User: One leucine near the end of this target's chain is touched by four side chains of the starting binder. The target is a phage tail assembly protein from Pseudoalteromonas, possibly just one domain, and the binder is an 88-residue helical minibinder.

Target: MSKPEFKTVKLETPIARGEKTIEEIQLRKPKAGELRGLSLSDLLNLDVNAVTALLPRISDPILTKHDIDDLELDNLVTLAGEAANFFVPKSLKV

Starting binder: SNNETLKEKTEEIKKELDEVIANAESNEELLEKLKELQKRFYETMKEGARRGLATYDDLKEAFKSLNYIIQQSYVVLGRIEEEKAAAQ

How do they meet?

Advisor: The complexes are computer models, so every binding outcome is a prediction rather than a measurement. That leucine is the target's Leu92, contacted by the binder's Lys35, Ser73, Tyr74 and Leu77. The binder's second and third helices also cover a largely hydrophobic surface that includes the target's Val48, Leu73 and Val77. All mutations are in the binder, and each mutant is compared with the parent sequence, the best design so far.

User: Summarise the predicted binding consequence of p.Gln71Asn.

Advisor: Binding is predicted to be about unaltered. Gln71, in helix 3, only grazes the target's Asn45, so shortening it probably costs little. The mutant's placement is uncertain, however, and the parent sequence stays.

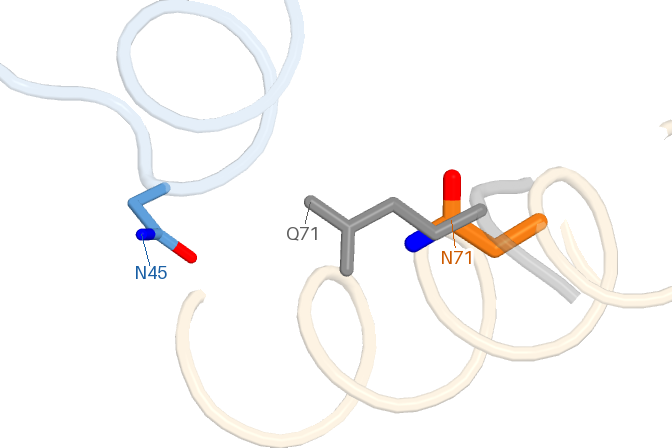
The p.Gln71Asn mutation near Asn45, with the old side chain gray, the new one orange and target residues blue. Dashes in these pictures mark polar contacts in a single prediction; a bond that most other predictions lack is treated as absent in the text.

User: Is p.Ile70Val predicted to make the binder bind better?

Advisor: No, predicted binding stays about the same. Ile70, in helix 3, brushes the target's Leu46 and Leu92, while the smaller valine makes no consistent contact. Little seems to be lost, but the mutation is not kept.

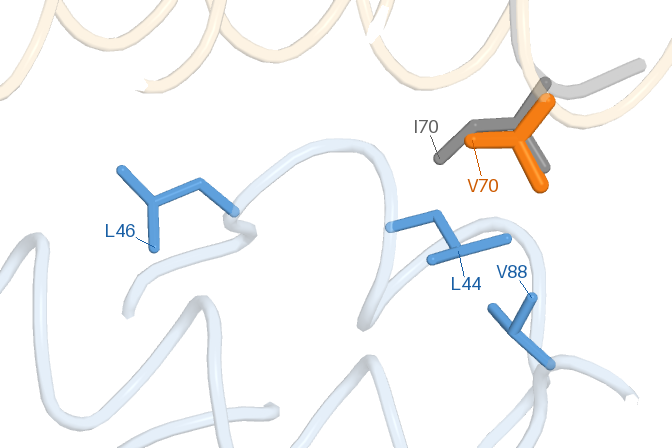
The p.Ile70Val mutation with target Leu44, Leu46 and Val88.

User: Is weaker binding expected with p.Leu31Met, p.Tyr42Val and p.Lys60Phe together?

Advisor: Yes, weaker binding is predicted. In helix 2, Leu31 skims the target's Leu92 and Tyr42 lies against its Gly81; in helix 3, Lys60 meets its Val48. Valine may be too short to cover the surface that a glycine leaves open, but the mutant has no reliable placement and no single mutation can be blamed.

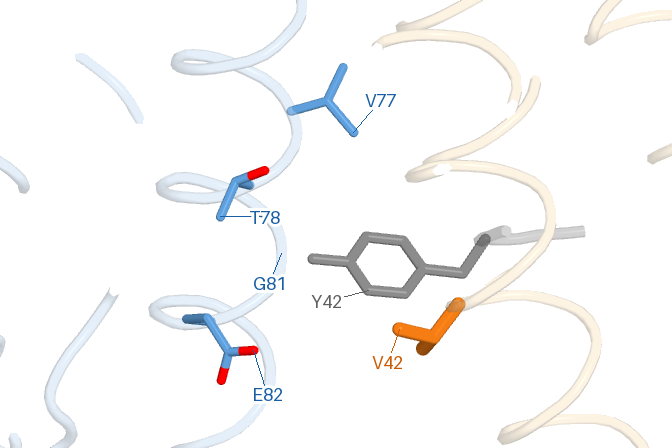
The p.Tyr42Val mutation with target Val77, Thr78, Gly81 and Glu82.

User: Say whether the modelled binder attaches better after p.Lys46Thr, p.Ala49Ile and p.Tyr74Ala.

Advisor: No, it is predicted to attach less well. In helix 2, Lys46 rests on the target's Val77, and Ala49 on its Leu73 and Asp74. Tyr74, in helix 3, contacts the target's Pro89 and Leu92 and hydrogen-bonds to its Phe87 backbone. Crowding at position 49 or lost reach at the other two could be responsible, though the new contacts are unresolved.

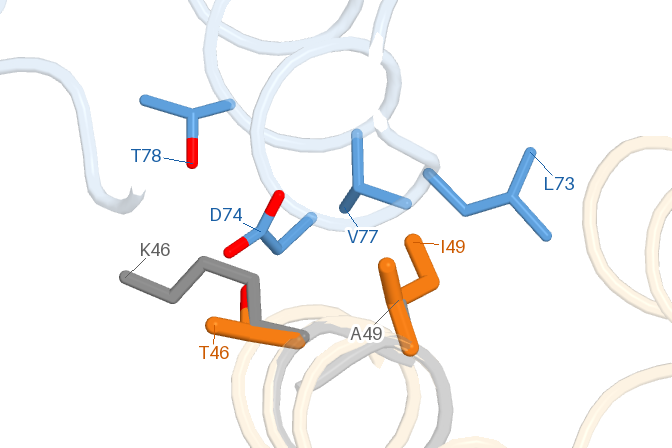
The p.Ala49Ile and p.Lys46Thr mutations, laid onto the parent sequence's pose, with target Leu73, Asp74, Val77 and Thr78.

User: What is the computed binding consequence of p.Lys60Ile alone?

Advisor: Essentially unaltered binding is predicted. Isoleucine touches the target's Val48 just as lysine does, suggesting that this contact needs only a stretch of hydrocarbon and no positive charge. The parent sequence stands.

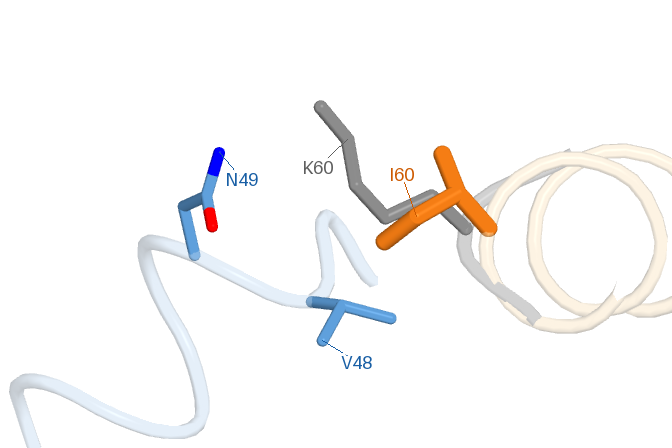
The p.Lys60Ile mutation with target Val48 and Asn49.

User: Do p.Lys46Val, p.Phe63Leu and p.Leu77Ile improve predicted binding?

Advisor: No, this mutant is modelled to bind worse. In the parent sequence, Lys46 meets the target's Val77, Phe63 in helix 3 spans its Val48, Val77 and Ala80, and Leu77 further along touches its Leu92. All three replacements are hydrophobic, so shape may be the problem, but the mutant finds no dependable fit to inspect.

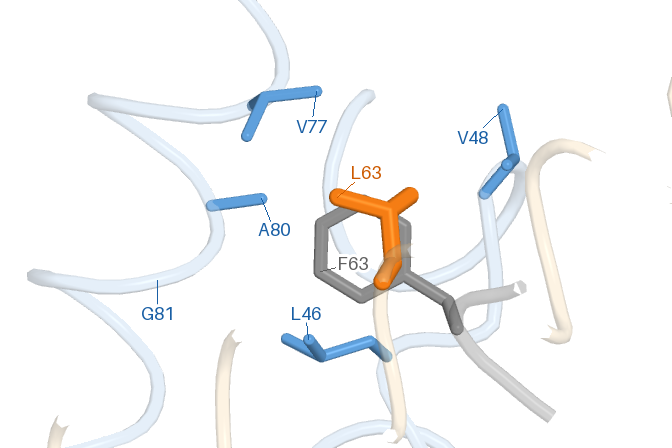
The p.Phe63Leu mutation with target Leu46, Val48, Val77, Ala80 and Gly81.

User: Is p.Lys35Pro with p.Tyr42Asn expected to bind less well?

Advisor: Yes, weaker binding is expected. Lys35, in helix 2, hydrogen-bonds to the backbone of the target's Ser91 and lies along its Leu92 and Val94. Proline cannot donate that bond and tends to distort helices, while asparagine removes the ring over the target's Gly81. Either could matter, and the mutant's position is uncertain.

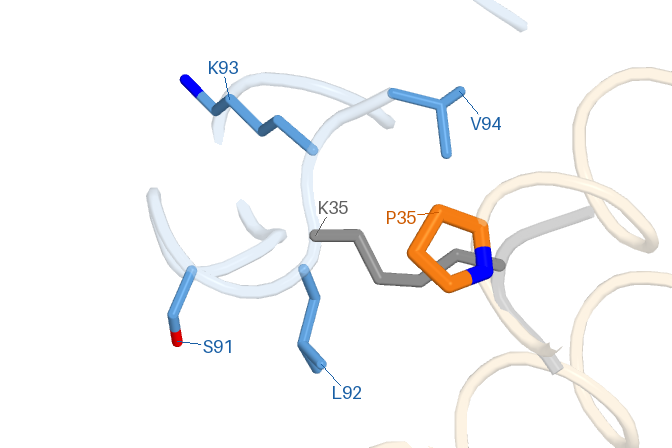
The p.Lys35Pro mutation, laid onto the parent sequence's pose, with target Ser91, Leu92, Lys93 and Val94.

User: Is it predicted to attach better after p.Tyr42Asp, p.Lys60Ile and p.Ile70Leu?

Advisor: No, poorer attachment is predicted, with no clear placement. Since p.Lys60Ile alone changes little, suspicion falls on the other two. Aspartate swaps the ring over the target's Gly81 for a negative charge near its Glu82, a plausible penalty. The effect of leucine at position 70 cannot be separated here.

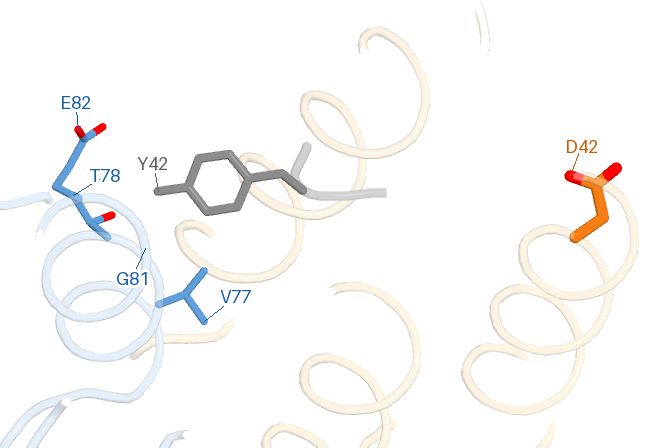
The p.Tyr42Asp mutation, laid onto the parent sequence's pose, with target Val77, Thr78, Gly81 and Glu82.

User: Summarise the effect of p.Phe63Leu, p.Asn67Gln and p.Leu77Glu.

Advisor: Reduced binding is predicted. These helix 3 mutations shrink Phe63, lengthen Asn67 where it meets the target's Asn45 and Leu46, and replace a hydrophobic partner of its Leu92 with a charge. Each could hurt, but the new contacts are unknown, and the starting design remains the parent sequence.

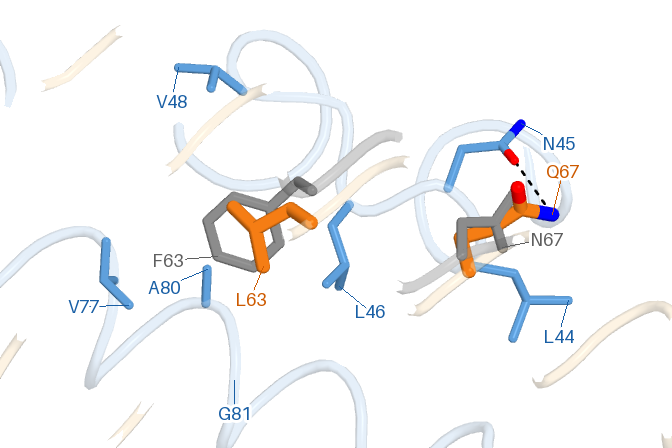
The p.Phe63Leu and p.Asn67Gln mutations with target Leu44, Asn45, Leu46, Val48, Val77, Ala80 and Gly81.

User: Are p.Leu59Val and p.Ile70Leu expected to make it bind better?

Advisor: Yes, predicted binding goes up. Val59, in helix 3, keeps leucine's contacts with the target's Leu73 and Val77. Where isoleucine makes only glancing contact, Leu70 settles against the target's Val88 and Leu92. Leucine branches farther from the backbone and may fill this hydrophobic spot better, although the gain belongs to the pair. Both enter the parent sequence.

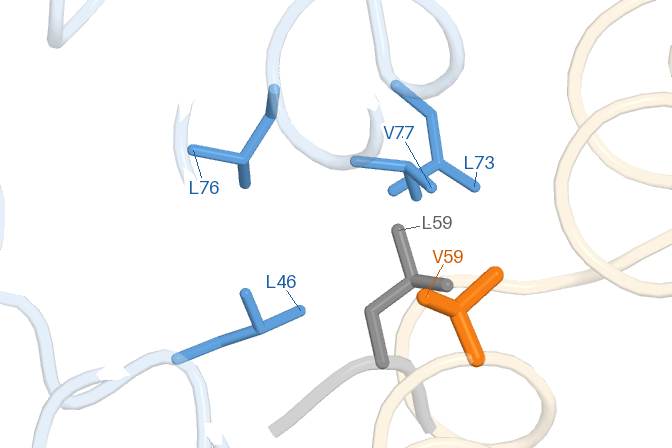
The p.Leu59Val mutation with target Leu46, Leu73, Leu76 and Val77.

User: Is weaker binding predicted for p.Lys35Arg?

Advisor: No, comparable binding is expected. Arginine keeps the hydrogen bond to the target's Ser91 backbone and adds one to its Lys93 backbone, but gives up lysine's contacts with Leu92 and Val94 there. The binder's Tyr56 also picks up the target's Val48. Gains and losses may cancel, and Lys35 stays.

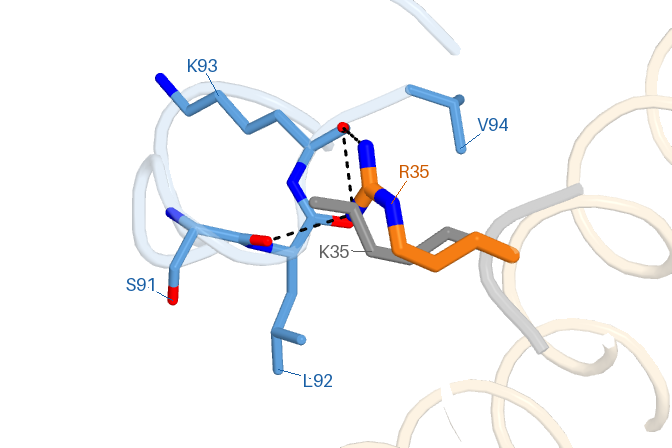
The p.Lys35Arg mutation with target Ser91, Leu92, Lys93 and Val94.

User: Say whether the modelled binder attaches better after p.Tyr74Lys.

Advisor: Yes, it is predicted to attach far better. In the current parent sequence, Tyr74 touches the target's Pro89 and Leu92, and lysine does the same, presumably through its hydrocarbon stem. Elsewhere, Asn67 gains the target's Leu46, while Lys35 loses the target's Val94 and Phe63 its Val77. These shifts do not explain so large a gain, though a flexible chain may fit this loop more easily than a ring. Lys74 is carried forward.

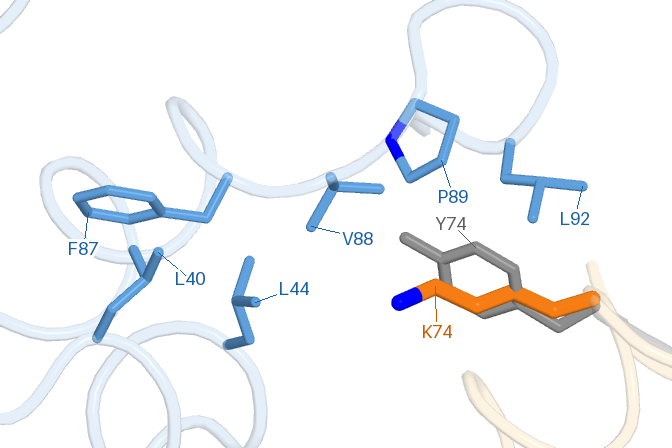
The p.Tyr74Lys mutation with target Leu40, Leu44, Phe87, Val88, Pro89 and Leu92.

User: What is the consequence of p.Arg50Gln with p.Ser73Val?

Advisor: Greatly reduced binding is predicted. Arg50, in helix 2, now lies at the fringe of the target's Glu12 and Asp74. Glutamine touches both but lacks the charge to complement them. Val73 meets the target's Leu92 as serine does, with more bulk. Helix 2 contacts also shift: Gln38 gains a hydrogen bond to the target's Leu92 backbone, Tyr42 loses one to its Thr78 backbone, and the contact with its Val94 passes from Lys39 to Tyr42. Lost charge or crowding could be the cause.

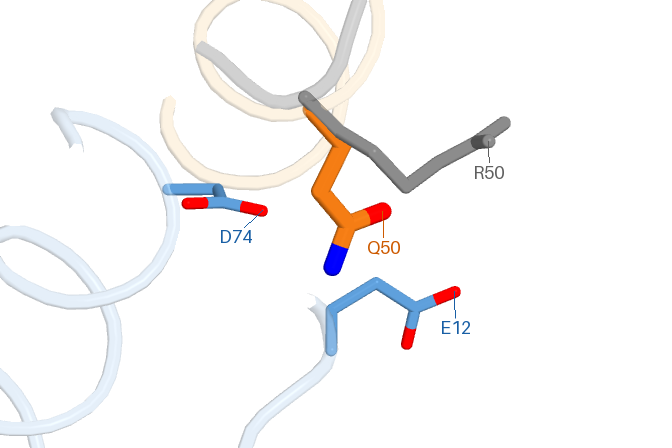
The p.Arg50Gln mutation with target Glu12 and Asp74.

User: Do p.Ala49Arg, p.Phe63Ile and p.Lys74Val help predicted binding?

Advisor: No, the prediction is far worse, with no trustworthy placement. Ala49 nestles against the target's Leu73, Asp74 and Val77, probably leaving little room for arginine. Isoleucine removes the ring spanning the target's Val48, Ala80 and Gly81, and valine has less reach toward its Pro89 and Leu92. Their separate effects are unknown.

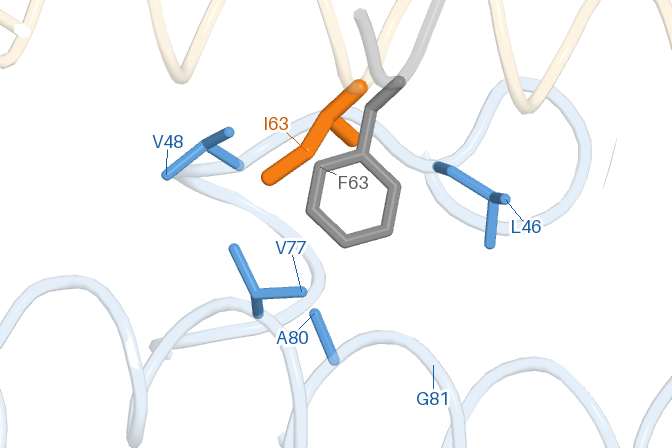
The p.Phe63Ile mutation with target Leu46, Val48, Val77, Ala80 and Gly81.

User: Would p.Val59Ile, p.Phe63Ile and p.Asn67Trp be expected to weaken binding?

Advisor: Yes, much weaker binding is expected. Position 59 grows slightly beside the target's Leu73 and Val77, and position 63 again loses its ring. Asn67 hydrogen-bonds to the target's Asn45 backbone and touches its Leu46, a snug arrangement that bulky tryptophan may disrupt. Without a settled model, this remains inference.

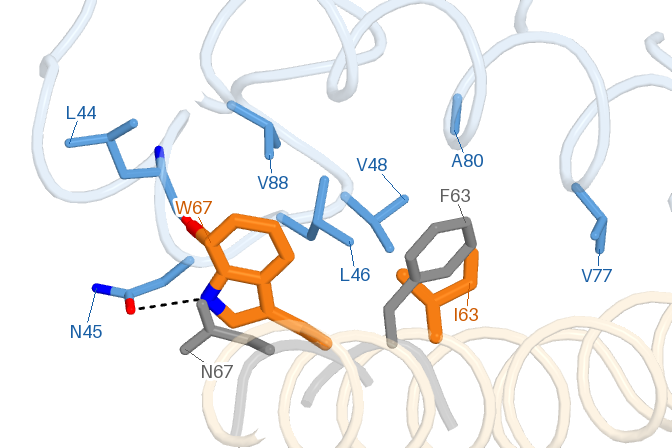
The p.Asn67Trp and p.Phe63Ile mutations with target Leu44, Asn45, Leu46, Val48, Val77, Ala80 and Val88.

User: Is it expected to attach better after p.Ile13Tyr, p.Asp57Glu and p.Lys60Glu?

Advisor: Yes, better attachment is predicted. Positions 13, in helix 1, and 57, in helix 3, make no lasting target contact before or after. Lys60 by now only grazes the target's Val48, whereas glutamate lies against it and hydrogen-bonds to the neighbouring Asn49. Lys35 also regains the target's Val94. Glu60 is the likeliest contributor, though it is not tested alone. All three join the parent sequence.

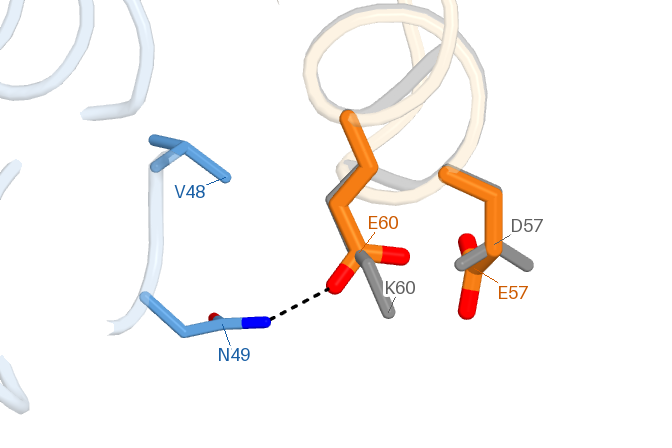
The p.Lys60Glu and p.Asp57Glu mutations with target Val48 and Asn49.

User: Summarise the computed binding consequence of p.Tyr42Leu.

Advisor: Predicted binding is about unaltered. Tyr42 covers the target's Gly81 and hydrogen-bonds to its Glu82 and Thr78 backbone, while leucine holds no consistent contact. The contacts do not explain this tolerance, and it cautions against blaming the earlier losses simply on the missing ring. Tyr42 stays.

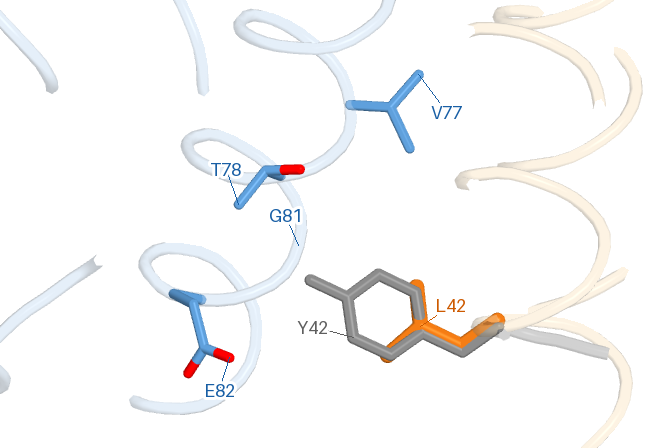
The p.Tyr42Leu mutation with target Val77, Thr78, Gly81 and Glu82.

User: Which design is best overall, and what does this target want?

Advisor: The best carries p.Ile13Tyr, p.Asp57Glu, p.Leu59Val, p.Lys60Glu, p.Ile70Leu and p.Tyr74Lys. Its modelled interface is confident, and it is predicted to bind far better than the start.

Final binder: SNNETLKEKTEEYKKELDEVIANAESNEELLEKLKELQKRFYETMKEGARRGLATYEDVEEAFKSLNYILQQSKVVLGRIEEEKAAAQ

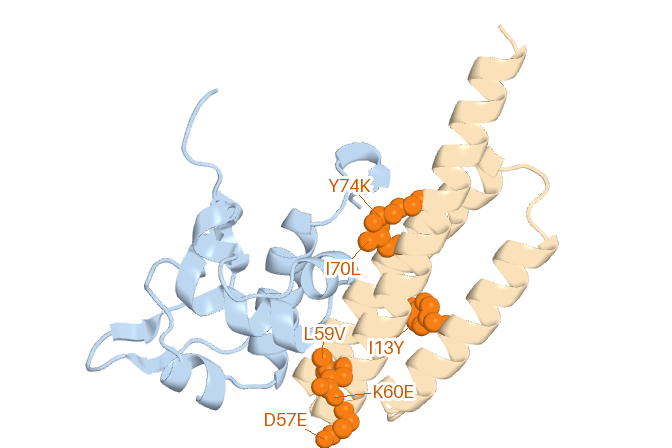
The whole final complex, with the target pale blue, the binder pale orange and side chains that differ from the start as orange spheres.

Around the target's Leu92, the predictions favor leucines at binder positions 70 and 77, a small Ser73 and, most clearly, lysine over tyrosine at 74. Lysine or arginine at 35 serves the target's Ser91 backbone.

Across the target's Val48, Leu73, Val77 and Ala80, they favor a small Ala49, a compact hydrophobic Val59 and an aromatic Phe63. Alongside, Tyr56 and Glu60 offer hydrogen bonds to the target's Asn49, and Asn67 to its Asn45 backbone. Position 42 accepts tyrosine or leucine.

The predictions disfavor mutants with bulk at 49 or 67, an aliphatic residue at 63, a short side chain at 42 or 46, proline at 35, glutamate at 77, or Gln50 paired with Val73. Each of these is seen only in combination, so the individual warnings are tentative.